Minibinder designs against DNA polymerase III subunit chi

The starting design is an 84-residue helical minibinder that lays its fourth and fifth helices against the chi subunit of DNA polymerase III from Rhodoferax sp. All structures and binding effects described here are computed predictions, and none has been measured.

Target sequence: MTAVAFHFNVDDRLGYACRWLRKAVNQRARVVVIGPPKTLQELDLALWTLSETEFLPHCQSAASPEMVERSPIVLVNSVETGMHGDIMLNLGDHVPVGFEQFERVTEVVTQGEVERASARQRWKHYQASGCTIVQHDLAPQGGR

Starting design: MSKREYGLEGIRKVLRGEPVSPEELAAFSPLVVELAKLIHNSKSINEAAERAFKAIVFNDVTELERKFLFAVAYTKIKKLLREQ

Predicted starting complex, target first:
């Protein structure tokens, strides 16, 4: 059964997603990232400009089959039958159809009330689906 | 100057937008130099990204060569972003 992790109170969703993806790939995970086309376009560019020196390989699902097969990160608008990955990173507002194909789902929730309400609805959906759910509160990392 | 030191200087020059010398290019295989030229001559961000992915992921390149190919892609993509 799919395990779901919610990361709450994220300040910079895109920056957090990039750092999370780097960590996941360094741990040898294959990640499928789902979200709206504009969000994925912004992530794609952020991944290219994240570091001057360290390449984080990624491609869109529309890339050639060989690129998709070899990529540790694949950006998709929707999950398709037979799609392979260890983890789904959800950057959309809905529980993706087909999330059960993945061992893990990661949710990233910013501090806006609309985003929090949407996340509560996704939480209820995963819970009703029988998923194990954990949460991580990323409240502001202010120093003293 | 060792081969690695020439290669690192070539990478720094790419990131600064400066021309790479023949001695610095000699730190990389002829194949990698040709792949870098393809990335550099890309006409769109998508083309640069695809060429860089293929160059790095589909070929058996050294760590230094991987950094060089990425520096070329990074610099090209940043330039194309400014021109939008």
């Amino acid at each position: 059964m799919t395990a779901v992790a919610f990361h709450f109170n994220v300040d910079d969703r895109l920056g957090y997603a990039c750092r999370w993806l780097r960590k996941a790939v360094n741990q040898r995970a294959r990640v499928v990232v789902i979200g709206p086309p504009k969000t994925l376009q912004e992530l794609d560019l952020a991944l290219w400009t994240l570091s001057e020196t360290e390449f984080l390989p990624h491609c869109q699902s529309a890339a050639s089959p060989e690129m998709v097969e070899r990529s540790p990160i694949v950006l998709v608008n929707s999950v398709e039958t037979g799609m392979h990955g260890d983890i789904m990173l959800n950057l959309g507002d809905h529980v993706p159809v087909g999330f059960e194909q993945f061992e893990r789902v990661t949710e990233v929730v910013t501090q806006g009330e609309v985003e929090r309400a949407s996340a509560r609805q996704r939480w209820k959906h995963y819970q009703a689906s029988g998923c194990t759910i954990v949460q991580h509160d990323l409240a502001p990392q202010g120093g003293r | 100057m060792s081969k690695r030191e020439y290669g690192l200087e070539g990478i720094r020059k790419v990131l600064r937008g400066e021309p790479v010398s023949p001695e610095e290019l000699a730190a990389f295989s002829p194949l990698v130099v040709e792949l870098a030229k393809l990335i550099h001559n890309s006409k769109s961000i998508n083309e640069a990204a695809e060429r860089a992915f293929k160059a790095i992921v589909f070929n058996d390149v050294t760590e230094l060569e991987r950094k060089f190919l990425f520096a070329v892609a990074y610099t090209k993509i940043k330039k194309l972003l400014r021109e939008q």

On the target, the site runs from a helix bearing Leu45, Trp48 and Thr49, through a loop from Ser51 to Cys59, to a helix bearing Glu66, Met67 and Arg70. The binder's fourth helix spans the site, with Ala49 and Ala52 against the target's Trp48 and with Phe53 and Phe58 near its Met67. From the fifth helix, the binder's Phe70 lies along the target loop, while its Tyr74, Ile77 and Leu81 meet the helix bearing Trp48. Each design is built on the incumbent, the best design up to that point, and compared with it.

The Ala52Gly+Val61Ile design is predicted to bind more strongly than the starting design. The binder's Ala52, in the fourth helix, touches the target's Trp48. Glycine gives up that contact, and the binder's Ala73 meets Trp48 instead, so removing the methyl group may let the indole ring settle closer to the fifth helix. Binder loop position 61 makes no lasting target contact as either valine or isoleucine. Neither replacement can be credited alone, and both pass into the new incumbent.

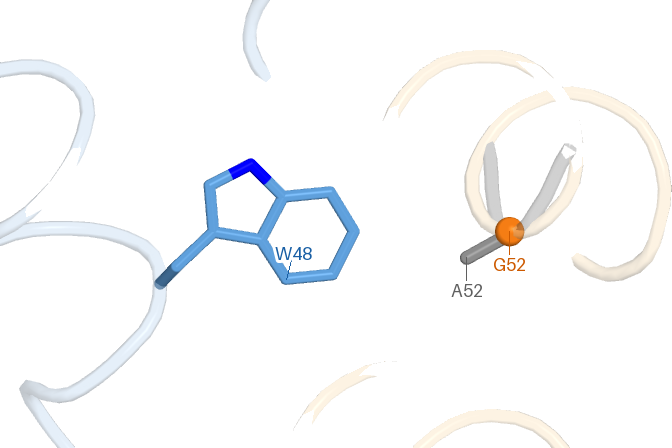
Ala52Gly beside the target's Trp48, with the old side chain gray, the new one orange and target residues blue. In every panel, a dashed line is a polar contact in that particular model; some don't hold up in repeat predictions, and the text doesn't count them.

Binding-wise, the Ala49Phe design is predicted to be impaired. In the fourth helix, the binder's Ala49 touches only the target's Trp48, whereas phenylalanine also reaches Asp44 and Leu45. The wider contact brings no benefit, possibly because the ring crowds a spot where the two proteins already sit close.

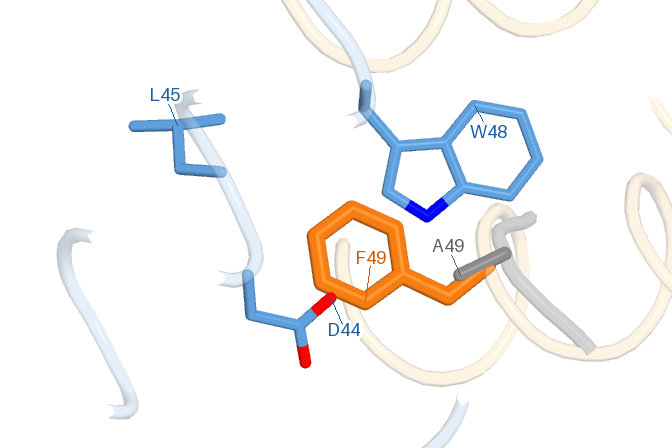
Ala49Phe with the target's Asp44, Leu45 and Trp48.

Carrying Ala49Trp+Val57Trp, the design is probably a far weaker binder than the incumbent. The binder's Trp49 extends beyond the target's Trp48 to Phe55 and His58, hydrogen bonding to the His58 backbone. The binder's Trp57, also in the fourth helix, keeps valine's contacts with the target's Pro57 and Arg70 and adds Phe55, Pro72 and a hydrogen bond to the Arg70 backbone. However, the target's Trp48 gains the binder's Ile45 as a neighbor and loses its Phe70 and Ala73. The added bulk seems to disturb the fit around Trp48, though the two replacements cannot be separated.

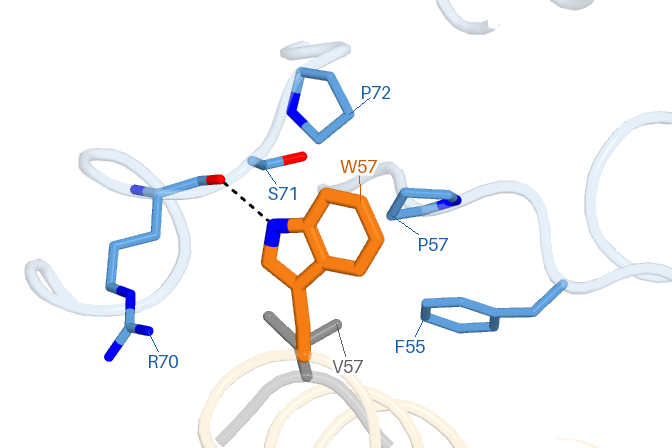
Val57Trp with the target's Phe55, Pro57, Arg70, Ser71 and Pro72.

Applied to the incumbent, Lys54Ser strongly disfavors binding in the model. The binder's Lys54 rests against the target's Met67 from the fourth helix, and serine hardly reaches it. Lysine's long hydrocarbon stem probably helps cover the methionine, and serine is also a poorer helix former.

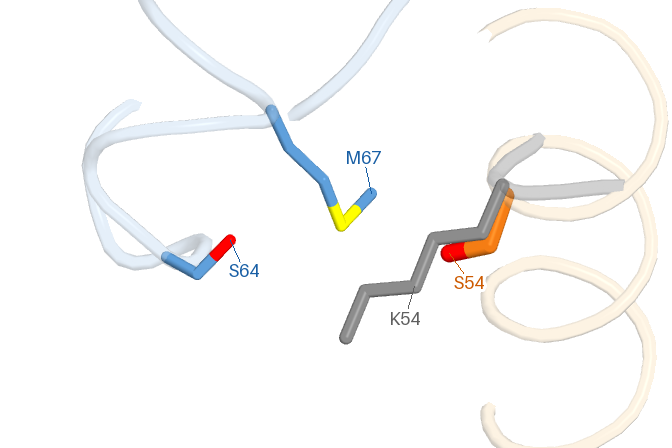
Lys54Ser with the target's Ser64 and Met67.

With Phe58Lys, predicted binding worsens greatly. The binder's Phe58, in the fourth helix, lies against the target's Glu66, Met67 and Arg70. With lysine the binder cannot be placed reliably, so the new contacts are unknown. A positive charge beside the target's Arg70 may be a poor exchange for a nonpolar group, even with Glu66 nearby.

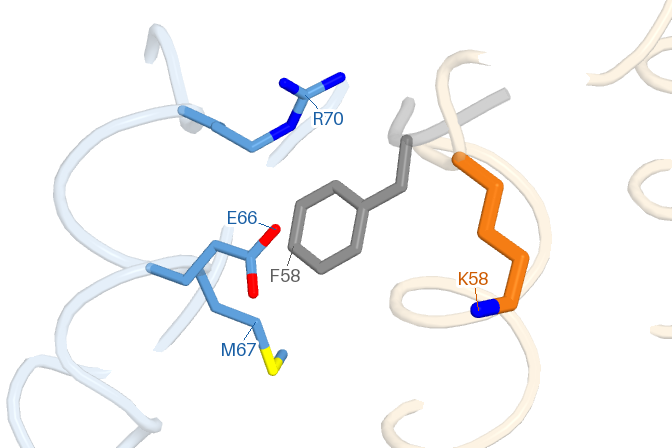
Phe58Lys with the target's Glu66, Met67 and Arg70.

In this model, Phe53Lys+Phe70Leu appears to leave the design much worse at binding the target. In the incumbent, the binder's Phe53 nestles among the target's Phe55, Pro57, His58, Met67 and Ser71, and the binder's Phe70 covers Trp48 and the loop from Ser51 to Phe55. No dependable arrangement emerges once both rings are gone. Burying a charge at position 53 is plausibly costly, but this design alone cannot apportion the loss.

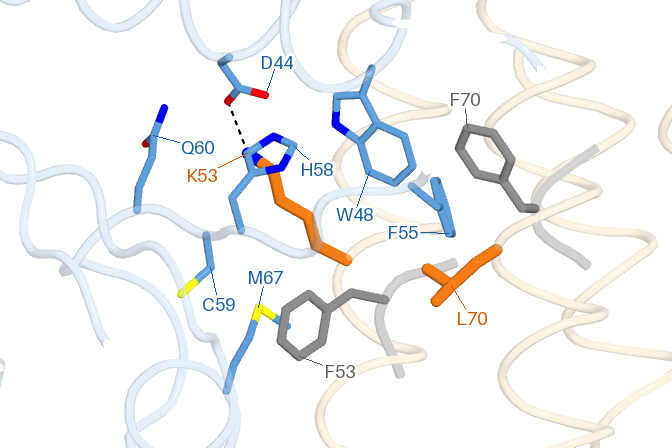
Phe53Lys+Phe70Leu with the target's Asp44, Trp48, Phe55, His58, Cys59, Gln60 and Met67.

The Ala49Leu design is predicted to bind far more weakly than the incumbent. Leucine touches the target's Trp48, just as alanine does, so the contacts do not account for the size of the drop. Together with the phenylalanine result, it suggests that binder position 49 has little room for a large side chain.

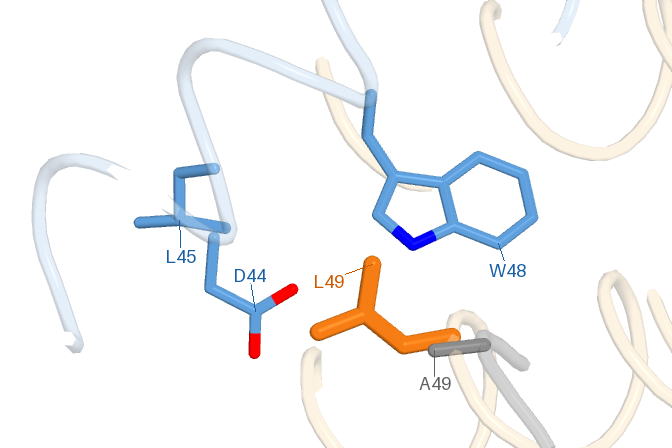
Ala49Leu with the target's Asp44, Leu45 and Trp48.

Predicted binding is severely impaired in the Ile56Phe design. Both side chains meet the target's Phe55 from the fourth helix, but with phenylalanine the binder's Val57 loses the target's Pro57, and the binder's Phe70 loses Trp48. The rigid ring may act as a wedge that lifts neighboring residues off the target.

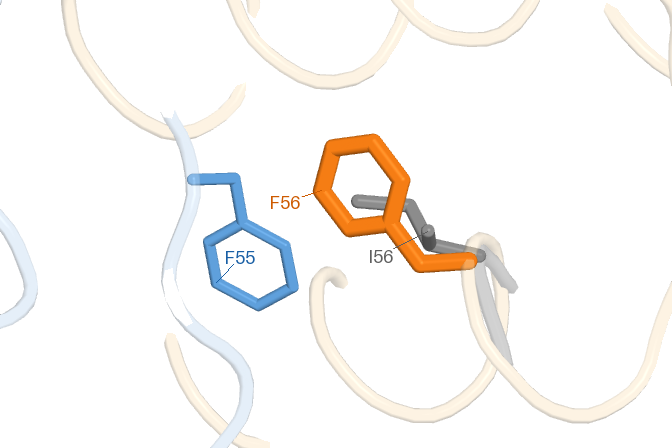
Ile56Phe with the target's Phe55.

Carrying Phe70Tyr, the design is probably a weaker binder than the incumbent. Tyrosine keeps all of phenylalanine's contacts with the target's Trp48 and loop, and it adds hydrogen bonds to the backbone of Trp48 and Ser51. The binder's Tyr74 also picks up the target's Ser51. These gains leave the decline unexplained, although the new bonds may fail to repay the cost of taking the hydroxyl out of water.

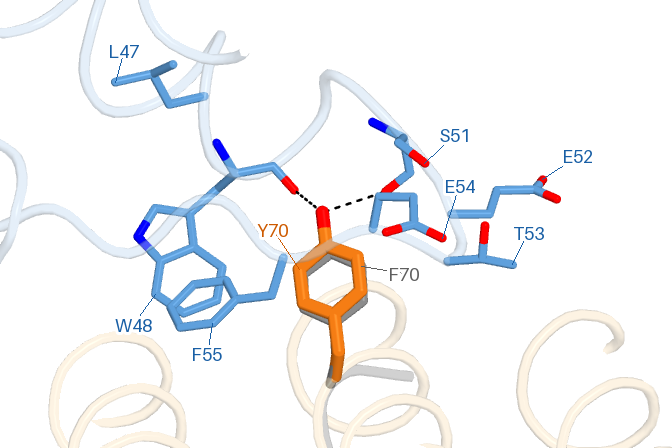
Phe70Tyr with the target's Leu47, Trp48 and Ser51 through Phe55.

Applied to the incumbent, Glu50Lys+Phe58Asp is computed to disfavor binding heavily. Both original residues touch the target's Met67 from the fourth helix, and the binder's Phe58 also meets Glu66 and Arg70. The modelled complex is too uncertain to give new contacts. Aspartate removes nonpolar surface and could repel the target's Glu66, but the charge reversal at binder position 50 may contribute too.

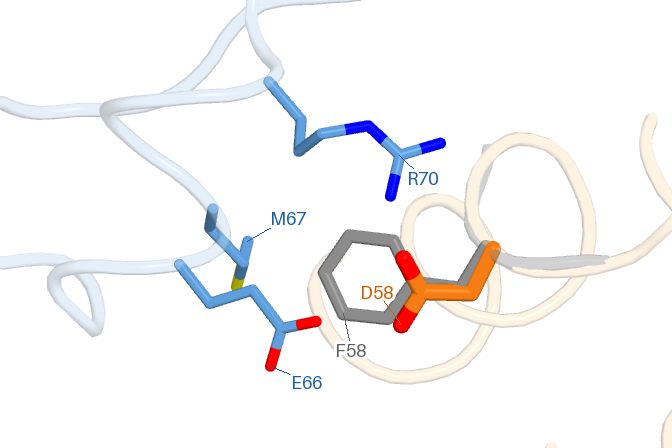
Phe58Asp, with the variant laid onto the earlier design's pose, beside the target's Glu66, Met67 and Arg70.

With Phe53Gly, predicted binding worsens sharply, and the binder has no trustworthy position on the target. Glycine removes the ring that links the target's Phe55, Pro57 and His58 with its Met67 and Ser71, and it may also loosen the fourth helix. As a single replacement, it points to the binder's Phe53 as an anchor.

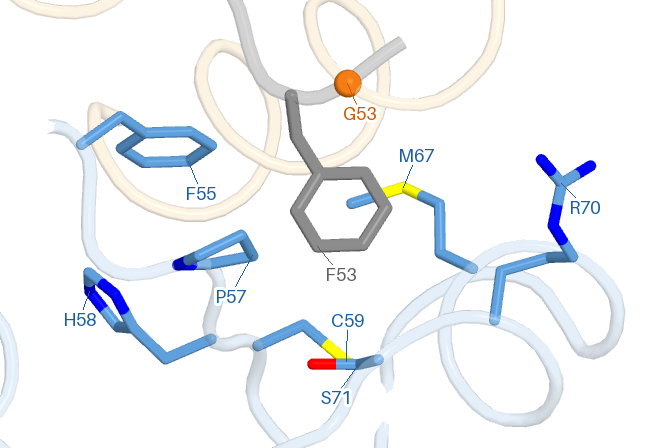
Phe53Gly, with the variant laid onto the earlier design's pose, among the target's Phe55, Pro57, His58, Cys59, Met67, Arg70 and Ser71.

In this model, Phe70Leu on its own appears to leave the design worse at binding. Leucine still meets the target's Trp48 and Glu52 through Phe55 but loses Ser51, perhaps because it has less reach than the ring. The decline is milder than with Phe53Lys+Phe70Leu, which suggests that the binder's Lys53 adds to the damage in that pair.

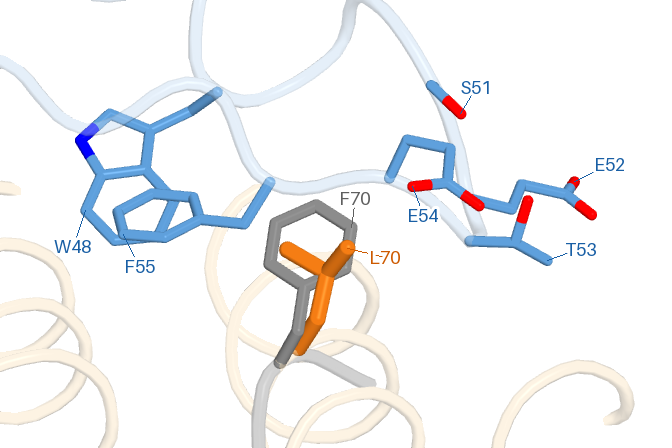
Phe70Leu with the target's Trp48 and Ser51 through Phe55.

The Phe70Gln design is expected to bind much more weakly than the incumbent. Of phenylalanine's target partners, glutamine retains only Phe55, and the binder's Ala73 also comes away from Trp48. The neutral amide seems to give up coverage of the loop without finding a hydrogen bond in return.

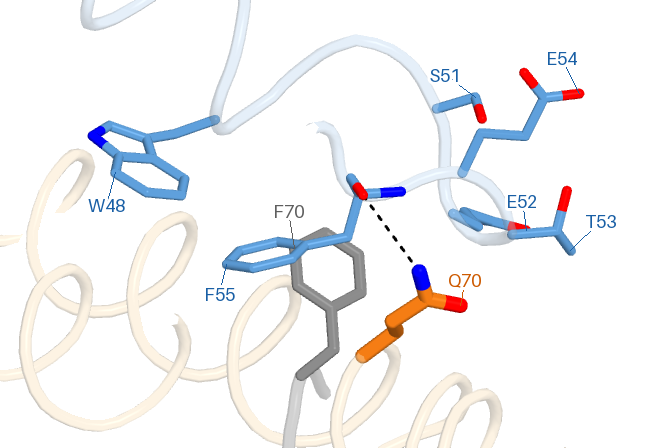
Phe70Gln with the target's Trp48 and Ser51 through Phe55.

Binding-wise, the Phe58Leu design is predicted to be improved. Leucine keeps the target's Glu66 and Arg70 but lets go of Met67, and the binder's Val57 no longer nestles against Arg70. Since contacts are only lost, they do not explain the gain. A smaller side chain that stays nonpolar and suits a helix may fit more easily here, which would agree with the poor results for designs carrying lysine or aspartate. Leu58 joins Gly52 and Ile61 in the incumbent.

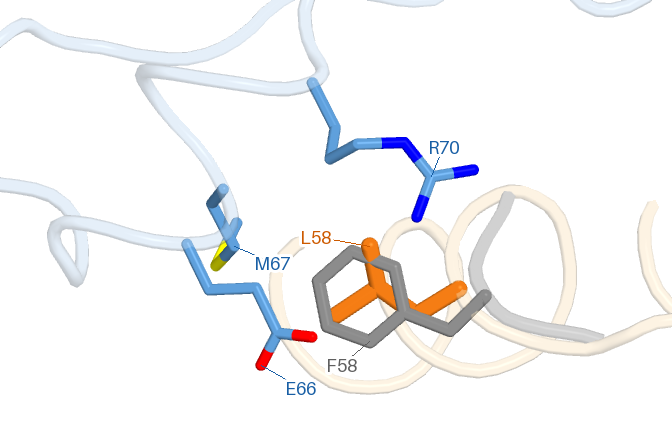
Phe58Leu with the target's Glu66, Met67 and Arg70.

Carrying Phe70Asn, the design is probably a much weaker binder than the incumbent. Asparagine hydrogen bonds to the backbone of the target's Ser51 and Glu52 and touches Thr53 and Phe55, but it falls short of Trp48. Elsewhere, the binder's Leu15, Val57 and Lys67 gain contacts with the target's Glu52, Phe55 and Thr53, respectively. These apparently cannot make up for the surface that the short side chain leaves uncovered.

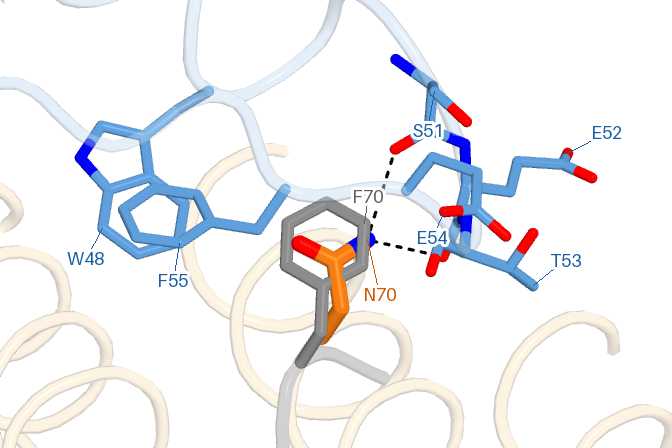
Phe70Asn with the target's Trp48 and Ser51 through Phe55.

Applied to the incumbent, Leu15Tyr+Phe53Tyr strongly disfavors predicted binding. In the binder's first helix, Leu15 only grazes the target's Glu52, whereas tyrosine lies against it and hydrogen bonds to its backbone. The binder's Tyr53 keeps the target's Met67 and gains Trp48, but abandons Phe55, Pro57, His58 and Ser71. The binder's Glu50, Val57 and Leu58 lose or swap partners as well. The hydroxyl may force the ring out of its pocket, although neither replacement is tested alone.

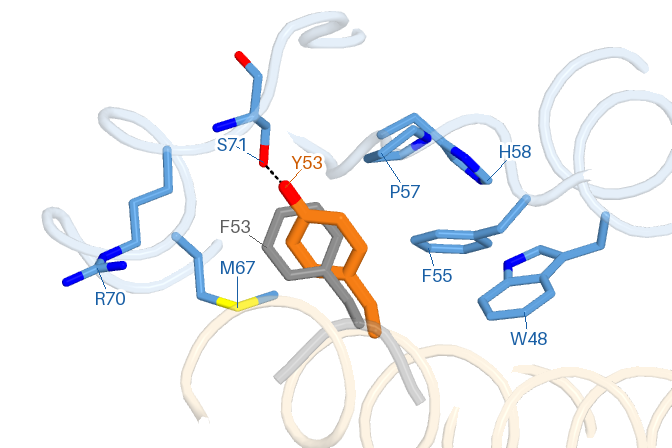
Phe53Tyr with the target's Trp48, Phe55, Pro57, His58, Met67, Arg70 and Ser71.

With Ile56Met, predicted binding holds at about the same level. Methionine keeps isoleucine's contact with the target's Phe55 and also reaches Trp48. Its flexible chain can presumably adapt where phenylalanine cannot, but the extra contact brings no clear advantage, and the incumbent keeps Ile56.

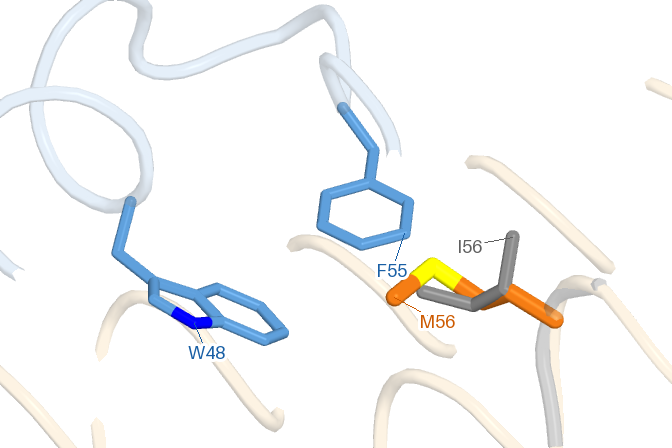
Ile56Met with the target's Trp48 and Phe55.

In this model, Phe70Lys appears to leave the design better at binding the target, and the replacement is kept. Lysine lies along the target's Trp48, Thr53, Glu54 and Phe55, and trades phenylalanine's nonpolar contacts with Ser51 and Glu52 for hydrogen bonds to the backbone of Trp48 and Ser51. Tyrosine makes those bonds too, and the accompanying gains at the binder's Leu15, Val57 and Lys67 also appear with asparagine, so neither feature seems sufficient. What may set lysine apart is a long nonpolar stem ending in a positive charge, well suited to backbone carbonyls beside an acidic loop.

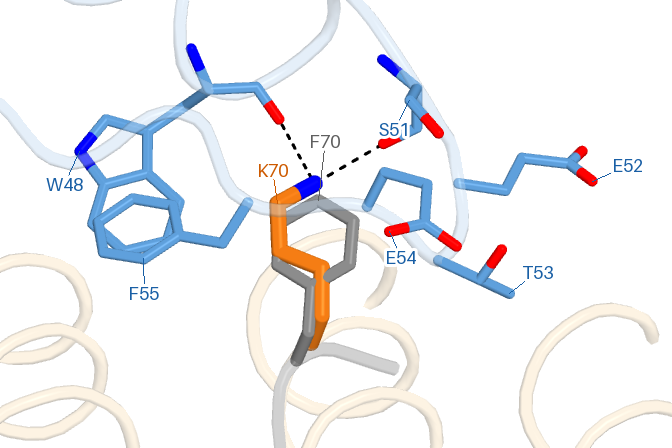
Phe70Lys with the target's Trp48 and Ser51 through Phe55.

The best design overall is Ala52Gly+Phe58Leu+Val61Ile+Phe70Lys. It is predicted to bind far better than the starting design, and its interface is modelled with confidence.

Final design: MSKREYGLEGIRKVLRGEPVSPEELAAFSPLVVELAKLIHNSKSINEAAERGFKAIVLNDITELERKFLKAVAYTKIKKLLREQ

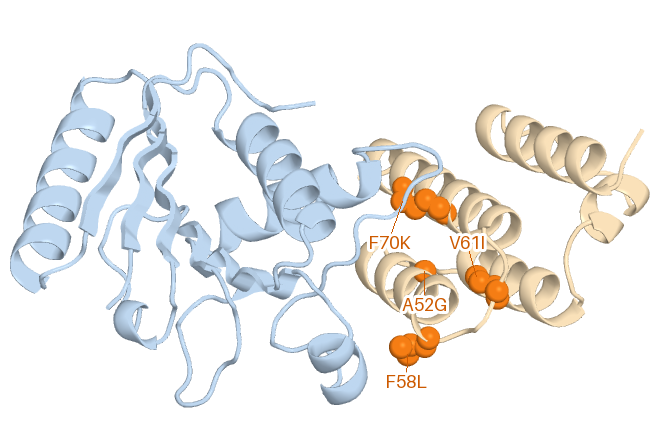
The whole final complex, with the target pale blue, the binder pale orange and side chains that differ from the start as orange spheres.

Against this target, the predictions favor a nonpolar center built on the binder's Phe53, which sits between the target's Phe55 to Cys59 stretch and its Met67 and Ser71. Around it, they favor isoleucine or methionine at binder position 56, the long stem of Lys54 against the target's Met67, and leucine at 58. The binder's Val57 also hydrogen bonds through its backbone to the target's Arg70. The target's Trp48 seems to need room, with alanine at binder positions 49 and 73 and glycine at 52, the last tested only together with Ile61.

Along the target's acidic loop, the predictions favor lysine at binder position 70, ahead of phenylalanine. The binder's Lys67 forms a salt bridge with the target's Glu54, and its Tyr74, Ile77, Lys78 and Leu81 complete the interface, though none of these is varied. The changes to avoid are bulk at binder position 49, an aromatic ring at 56, serine at 54, a charge at 58, loss of Phe53, and tyrosine, leucine or a neutral amide at 70. Extra contacts and hydrogen bonds do not by themselves signal better predicted binding, especially when established contacts are displaced.